# An antibody against a BNR/Asp-box repeat protein, one change at a time

The surface this antibody covered was a patch of strands and loops on a BNR/Asp-box repeat protein from Bacteroidales. It offered arginines, an aspartate, exposed backbone and scattered nonpolar side chains.

The target sequence was: MPQLVTCGSEFLRINAQKNSIEYSSNGGRTWHNRFCMSSVGTFRDLLVMGADLFAATSKGLYWSRNGGATWVTRYNNSAVGEFQTLATDGAVLLAGTSKGLFASRNQGMTWERRR

The starting antibody Fv was: VH: EVQLVQSGPELKKPGASVKVSCKASGYTFTHSYINWVRQAPGQGLEWMGWIRVANGEPTYADDFKGRFVFSLDTSVSTAYLQISSLKAEDTAVYYCERSSPTSNWGQGTLVTVSS VL: DIQVTQSPSSLSASVGDRVTITCITSTDIEHALNWYQQKPGKVPKLLISGADKLQPGVPSRFSGSGSGTDFTLTISSLQPEDVATYYCLQLYSEYDTFGQGTKVEIK

Co-folded model of the target and the binder:
Amino acid sequence: MPQLVTCGSEFLRINAQKNSIEYSSNGGRTWHNRFCMSSVGTFRDLLVMGADLFAATSKGLYWSRNGGATWVTRYNNSAVGEFQTLATDGAVLLAGTSKGLFASRNQGMTWERRR
Amino acid sequence: EVQLVQSGPELKKPGASVKVSCKASGYTFTHSYINWVRQAPGQGLEWMGWIRVANGEPTYADDFKGRFVFSLDTSVSTAYLQISSLKAEDTAVYYCERSSPTSNWGQGTLVTVSS
Amino acid sequence: DIQVTQSPSSLSASVGDRVTITCITSTDIEHALNWYQQKPGKVPKLLISGADKLQPGVPSRFSGSGSGTDFTLTISSLQPEDVATYYCLQLYSEYDTFGQGTKVEIK
Repeated sequence: MPQLVTCGSEFLRINAQKNSIEYSSNGGRTWHNRFCMSSVGTFRDLLVMGADLFAATSKGLYWSRNGGATWVTRYNNSAVGEFQTLATDGAVLLAGTSKGLFASRNQGMTWERRR
Repeated sequence: EVQLVQSGPELKKPGASVKVSCKASGYTFTHSYINWVRQAPGQGLEWMGWIRVANGEPTYADDFKGRFVFSLDTSVSTAYLQISSLKAEDTAVYYCERSSPTSNWGQGTLVTVSS
Repeated sequence: DIQVTQSPSSLSASVGDRVTITCITSTDIEHALNWYQQKPGKVPKLLISGADKLQPGVPSRFSGSGSGTDFTLTISSLQPEDVATYYCLQLYSEYDTFGQGTKVEIK
């Protein structure tokens, strides 16, 4: 499922065919590559939470604080399962995983079950 | 179009305080981290810490816990660095920098602490 | 804290020489390393993000490589305008760390 998010003055999206993050600075009229690296696995979902950008991937939760130019592992402990979908209410990061619904109050550093 | 404009140079005596401003424009201020970086005369760059603009939460490098305070006024898109109990070794250029794909720097503010 | 050891601290080379600057980190930082150039009297300028992505407008003689703990900035053919101090920055953790810097001069 392609995700479209606003990050600063840009739109960002997952290009599922290329397994890349693309950006647009002109309202979605043209798209350019921001990130494409197999080391992060397959992108599944993308979320903006203020200054933080999160990606659910086949290799865990990834984090960027520079608009998706650099991605680092934020969480990959198998205790929460495989990250699939991401959501937020502005304060709490929610993840739908293979093991259920989990929440983080500290930008993805630690997680607790929500059912 | 992204600009970080810092306040002008300061000449201070030991024991005084200083407040450096960093006014941001050309992007959504609350969707960024603002870093503070110190450079003493003839020395390298030192990361002092950052402030997450979305929630005003600062993080300080160990050497900058104490007399150094990061703050914000989001109504005028401005970040501040306050240094209290100034010492001669605080003489340096202080930069603000926005975390972004292109890394946006202020022009620097020289703070001179001299008897 | 993640330590960053940058080498050499200074170097002097002739125009046209290949220059190599390295940064070694105390722990695996994946690709989260930037390279900056600071010319005398100027603000720092980002050259390379994410270990190897060249910024727009940066000459193609600049390149970056590495991942994990070992990172390299290369200038394939040194030019007079490349006289500067170069810094790496790790941005993997909640705390950033600059390398100590490498001052590059022309012989």

I'll mark antibody residues HC or LC, for heavy or light chain, and leave target residues unprefixed, numbering each chain sequentially. All structures and outcomes came from computation, with nothing measured by experiment.

At the start, HC Y33, HC W50, LC L91 and LC D96 gathered around the target's R65. HC R52 paired with D52, LC E94 paired with R74, and LC E30 hydrogen-bonded to T73. A script made each design from the best one so far, which I'll call the parent.

## HC R52Y/S99Q

Relative to the parent, HC R52Y/S99Q made the predicted interaction weaker. The tyrosine hydrogen-bonded to the backbone of M49 and A51, and the glutamine to R65, but the salt bridge to D52 and the packing against Q107 were gone. The new bonds probably could not repay that loss.

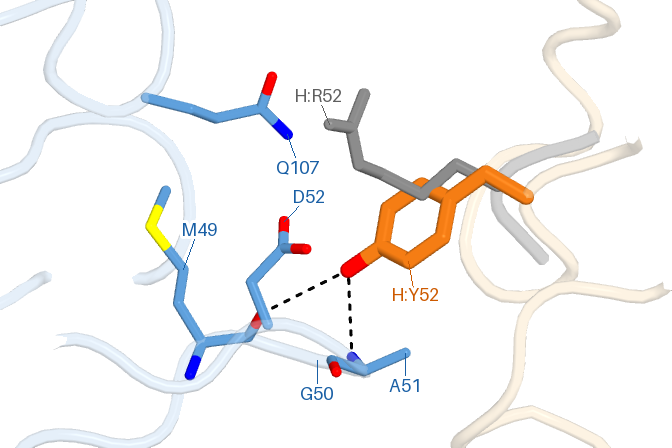
HC R52Y is shown near M49, A51, D52 and Q107, with the old side chain gray, the new one orange and target residues blue. Here and below, any dashes link polar atoms that lie close in one sampled model; the description keeps to bonds found in a majority of the models.

## LC H31N

Once LC H31N was in place, the antibody was predicted to bind more loosely. Asparagine lay against M37 as histidine had, but neighbouring LC E30 lost its packing with V72 and T73 and its bond to the T73 backbone. The ring may have helped position this loop.

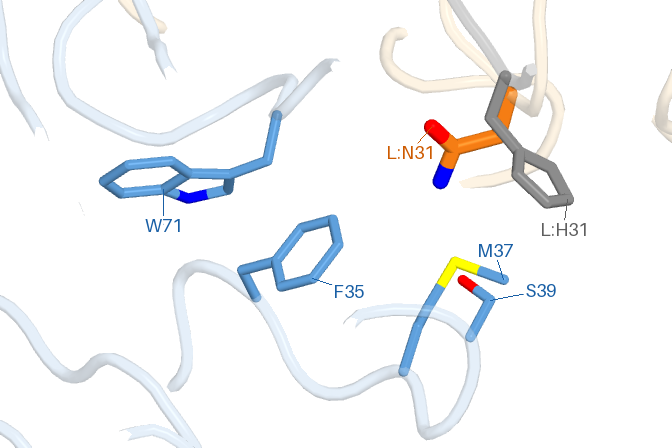
LC H31N appears with F35, M37, S39 and W71.

## HC P101S/LC Y92W

With the parent as the baseline, HC P101S/LC Y92W kept predicted affinity about level. Serine traded proline's packing against N66 and G67 for a backbone hydrogen bond to N66, while tryptophan extended from V72 to T73. LC E30 shifted its hydrogen bonding from T73 to Y62. Gains and losses seemed to cancel, and the parent stayed.

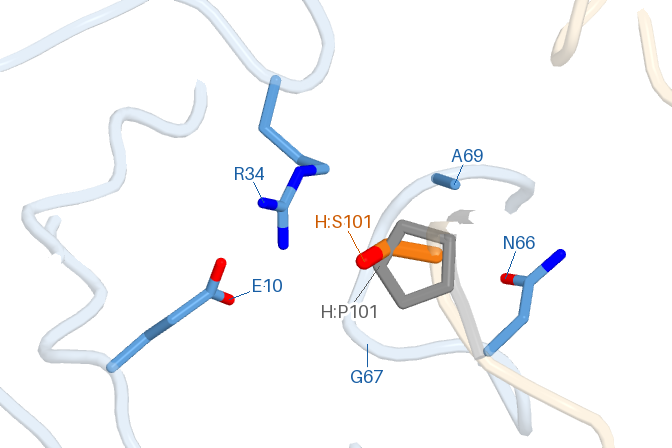
HC P101S is drawn beside R34, N66, G67 and A69.

## HC S100A

With HC S100A, the antibody likely ranked alongside the parent in predicted binding. Both side chains only grazed N66, so the hydroxyl apparently contributed little. The change was not kept.

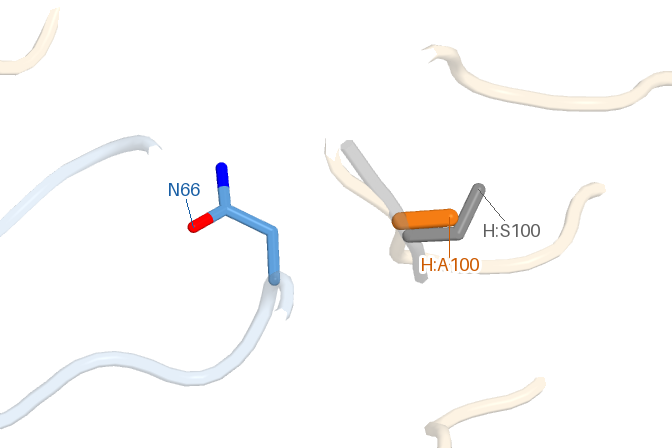
HC S100A is shown next to N66.

## HC R52G

The computed affinity of HC R52G, set against the parent, came out behind. Glycine made no lasting contact, giving up both D52 and Q107, although HC A54 now met G50. Here the arginine was replaced alone, which gave us direct evidence of its value, most plausibly as the partner for the aspartate's charge.

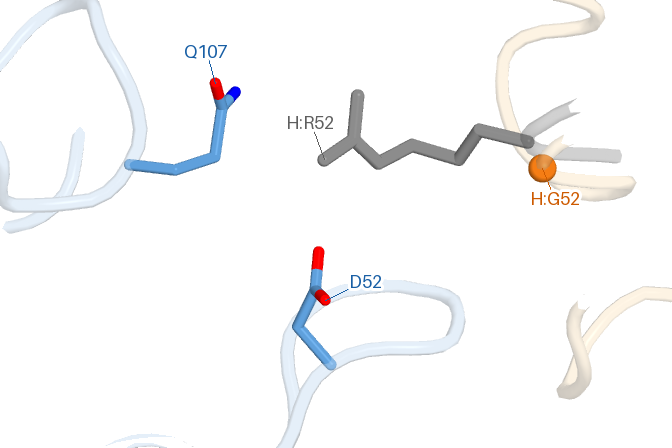
HC R52G appears with D52 and Q107.

## HC Y33W/R52Y

Relative to the parent, HC Y33W/R52Y made the predicted interaction far weaker. The antibody could not be placed reliably, so there were no new contacts to read. Both original residues had engaged D52, and I suspect that adding bulk while removing charge disrupted that region.

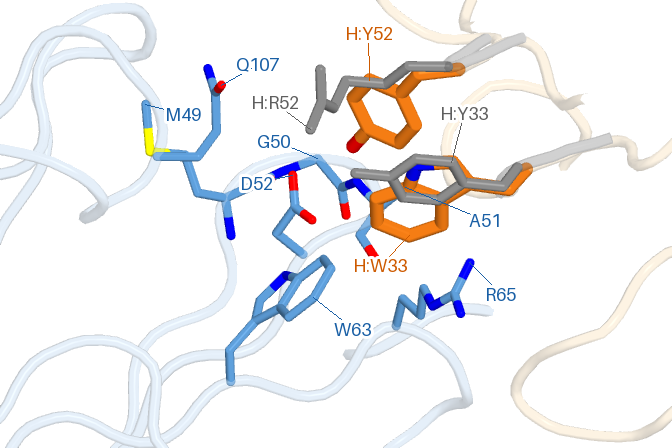
HC Y33W/R52Y is laid onto the earlier design's pose, near A51, D52, W63, R65 and Q107.

## HC Y33H/LC Y92F

Once HC Y33H/LC Y92F was introduced, the antibody was predicted to bind more tightly. Histidine kept tyrosine's hydrogen bond to D52 and its packing against A51 and R65, and added a bond to the A51 backbone. Phenylalanine still covered V72, a nonpolar contact needing no hydroxyl, and HC S99 gained a bond to the R65 backbone. The smaller polar ring may have fitted better, though neither change was tested alone. This design became the parent.

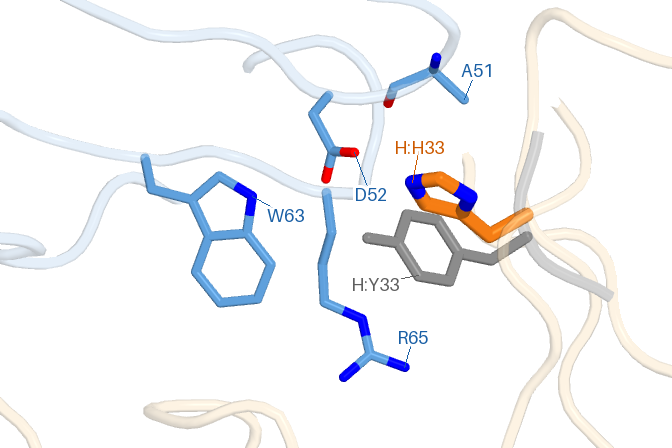
HC Y33H is shown among A51, D52, W63 and R65.

## LC E30H

Against the new parent, LC E30H lowered predicted affinity. Glutamate had hydrogen-bonded to both the side chain and the backbone of T73, whereas histidine merely brushed S39 and Y62. A flexible carboxylate can accept several hydrogen bonds at once, which the ring apparently could not reproduce.

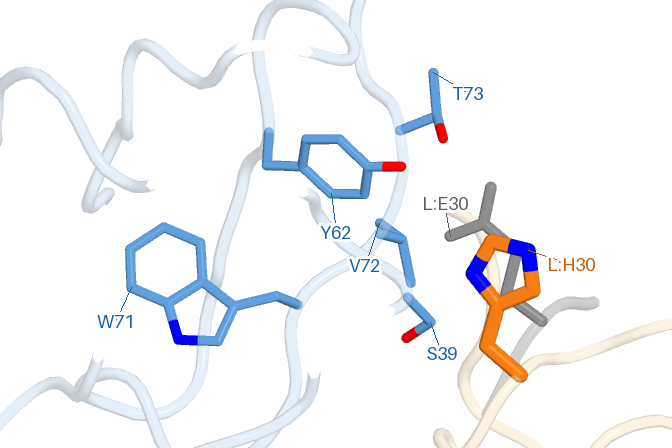
LC E30H is drawn with S39, Y62, V72 and T73.

## LC K53Q/S93A

With LC K53Q/S93A, the antibody likely ranked below the parent in predicted binding. LC position 53 remained at the fringe near M37, and the alanine preserved serine's backbone bond to R65. Farther away, HC H33 lost its bond to A51 and HC P101 lost touch with A69. The local contacts did not explain the decline.

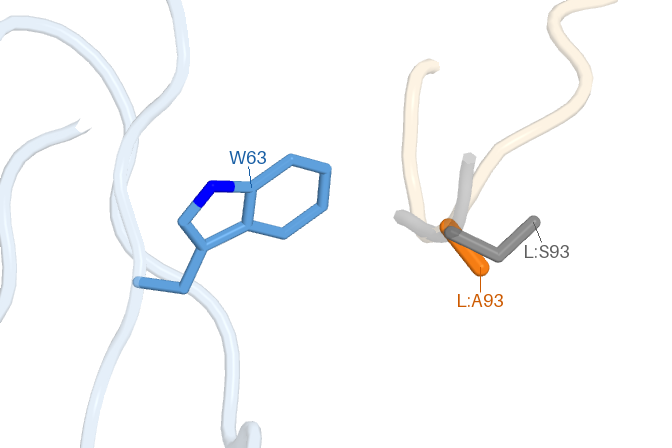
LC S93A appears beside W63.

## LC S93D

The computed affinity of LC S93D came out about even with the parent's. This position held R65 through its backbone, which aspartate did too, and the added charge found no partner. The parent was retained.

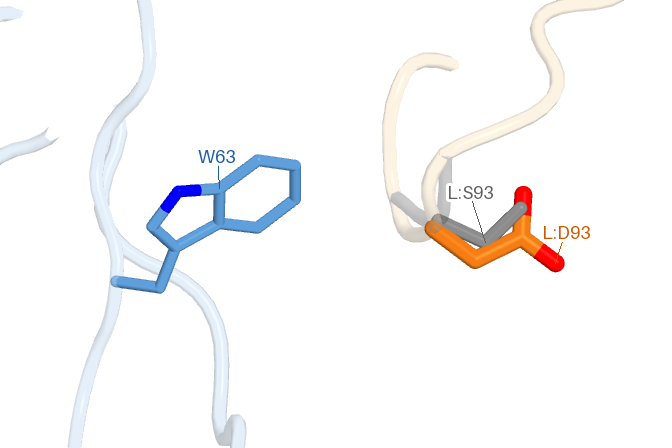
LC S93D is shown beside W63.

## LC D96N

Relative to the parent, LC D96N made the predicted interaction stronger. A salt bridge to R65 became a neutral hydrogen bond, and LC L91 gained packing against that arginine. Why would giving up a salt bridge help? Burying a carboxylate means stripping away tightly held water, so an amide may have served this crowded site at lower cost. The change was carried forward.

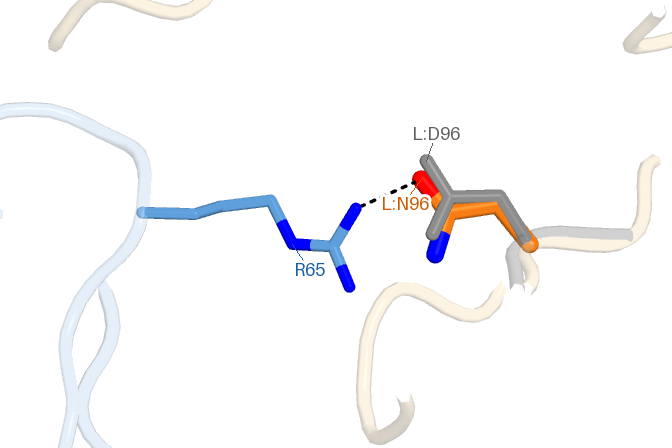
LC D96N is drawn with R65.

## HC S100G/LC L91I

Once HC S100G/LC L91I was in place, the antibody was predicted to bind much as before. Isoleucine kept leucine's packing against R65 and T70 and made a backbone bond to R65. Glycine still only skimmed N66, but HC S99 lost its bond to R65, and HC P101 came away from N66 and A69. A looser heavy-chain loop may have offset a light-chain gain. The parent stayed.

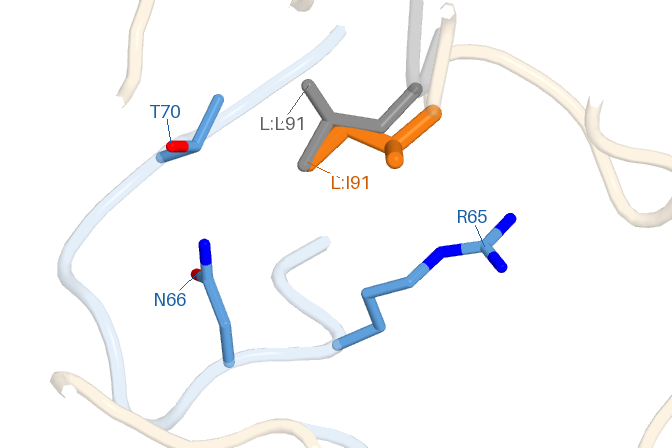
LC L91I appears with R65, N66 and T70.

## HC P101D/LC L91H

With the parent as the baseline, HC P101D/LC L91H lowered predicted affinity. Aspartate formed a salt bridge with R34 and a backbone bond with N66, but surrendered proline's packing across R34, N66, G67 and A69. Histidine kept T70 and bonded to R65 through its backbone, yet no longer lay against it. Again, new polar contacts seemed insufficient to replace what was lost.

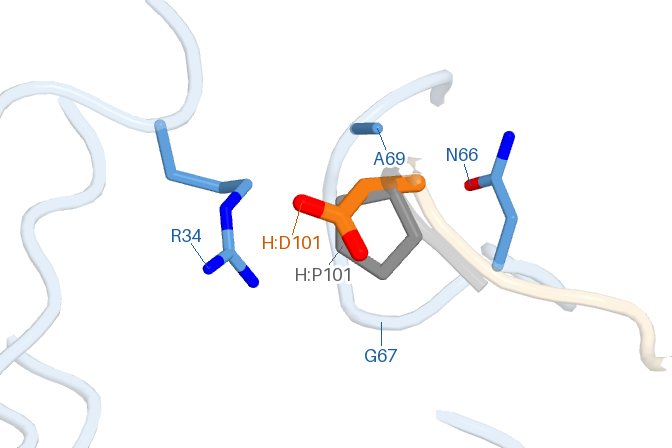
HC P101D is shown near R34, N66, G67 and A69.

## HC T30I/W50L

With HC T30I/W50L, the antibody likely ranked below the parent in modelled binding. HC position 30 hardly reached G50 and A51 either way. The tryptophan, however, had rested against W63 and R65, while leucine scarcely reached R65, and HC H33, HC S99 and HC P101 also lost contacts. Removing the broad aromatic face was the likelier cause.

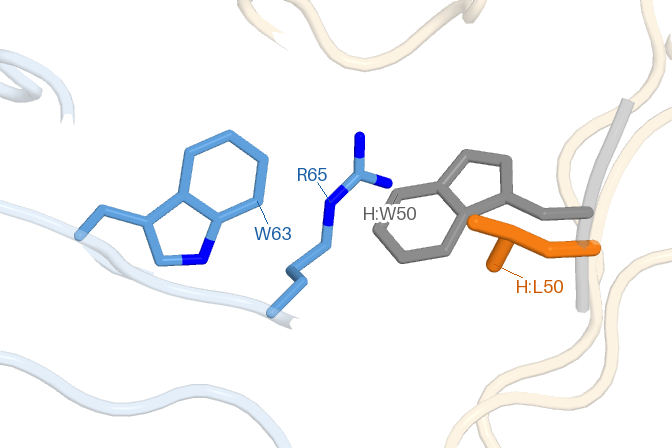
HC W50L is drawn with W63 and R65.

## HC R52N/LC S93E

The computed affinity of HC R52N/LC S93E, set against the parent, came out far behind. Asparagine lost Q107 and barely reached D52, while glutamate kept the backbone bond to R65. Since aspartate had been tolerated at LC position 93, I would suspect the missing arginine first, even though its removal relieved a close approach to the positive R74.

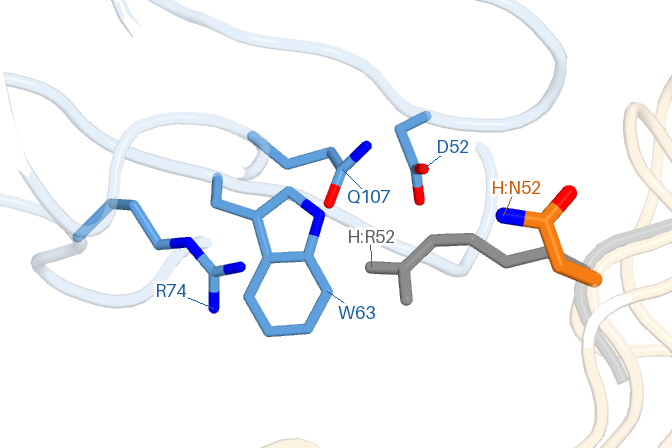
HC R52N appears with D52, W63, R74 and Q107.

## HC H31S/LC L91I

Relative to the parent, HC H31S/LC L91I made the predicted interaction stronger, and both changes were kept. Serine gave up histidine's hydrogen bond and packing at G8, where HC T28 now made contact. Isoleucine again added a backbone bond to R65, this time with the contacts of HC S99 and HC P101 intact. That may explain the gain, but neither change was isolated.

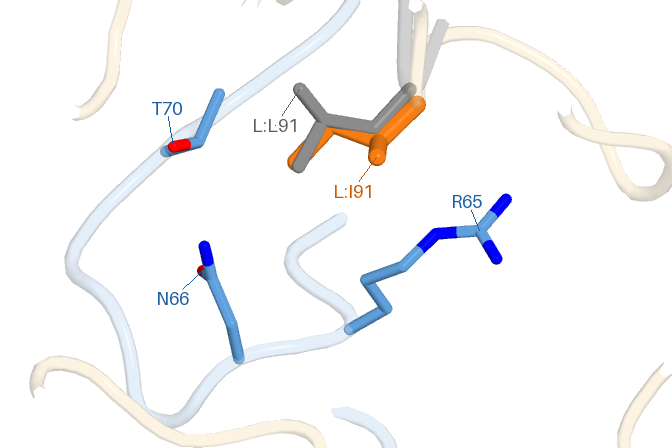
LC L91I is shown beside R65, N66 and T70.

## HC H31S/Y33H with LC L91I/Y92F/D96N

These changes together gave the best design, predicted to bind far better than the start, with a confidently modelled interface.

Its sequence was: VH: EVQLVQSGPELKKPGASVKVSCKASGYTFTSSHINWVRQAPGQGLEWMGWIRVANGEPTYADDFKGRFVFSLDTSVSTAYLQISSLKAEDTAVYYCERSSPTSNWGQGTLVTVSS VL: DIQVTQSPSSLSASVGDRVTITCITSTDIEHALNWYQQKPGKVPKLLISGADKLQPGVPSRFSGSGSGTDFTLTISSLQPEDVATYYCLQIFSEYNTFGQGTKVEIK

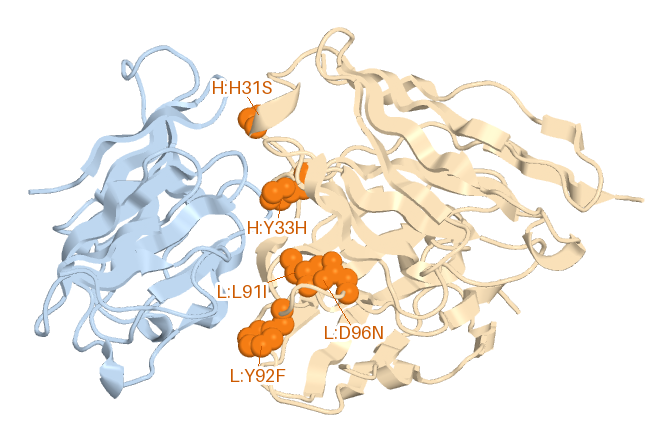
The whole final complex is shown with the target pale blue, the antibody pale orange and the side chains that differ from the start as orange spheres.

So what did this target want? Around R65, the predictions favored close packing and neutral hydrogen bonds: a broad aromatic at HC W50, an aliphatic side chain at LC I91 and an amide at LC N96. At D52, they favored the positive charge of HC R52 beside a compact polar ring at HC H33.

Farther out, they favored glutamates at LC E30 for T73 and LC E94 for R74, although the latter was never varied. LC H31 against M37, LC F92 over V72 and HC P101 across the N66 loop supplied further packing.

The predictions argued most consistently against replacing HC R52, since every design that did so fell behind. They also disfavored histidine at LC position 30, asparagine at LC position 31 and, in paired changes, a bulkier ring at HC position 33 or a smaller side chain at HC position 50. Finally, they gave no support to adding a salt bridge at the expense of good packing.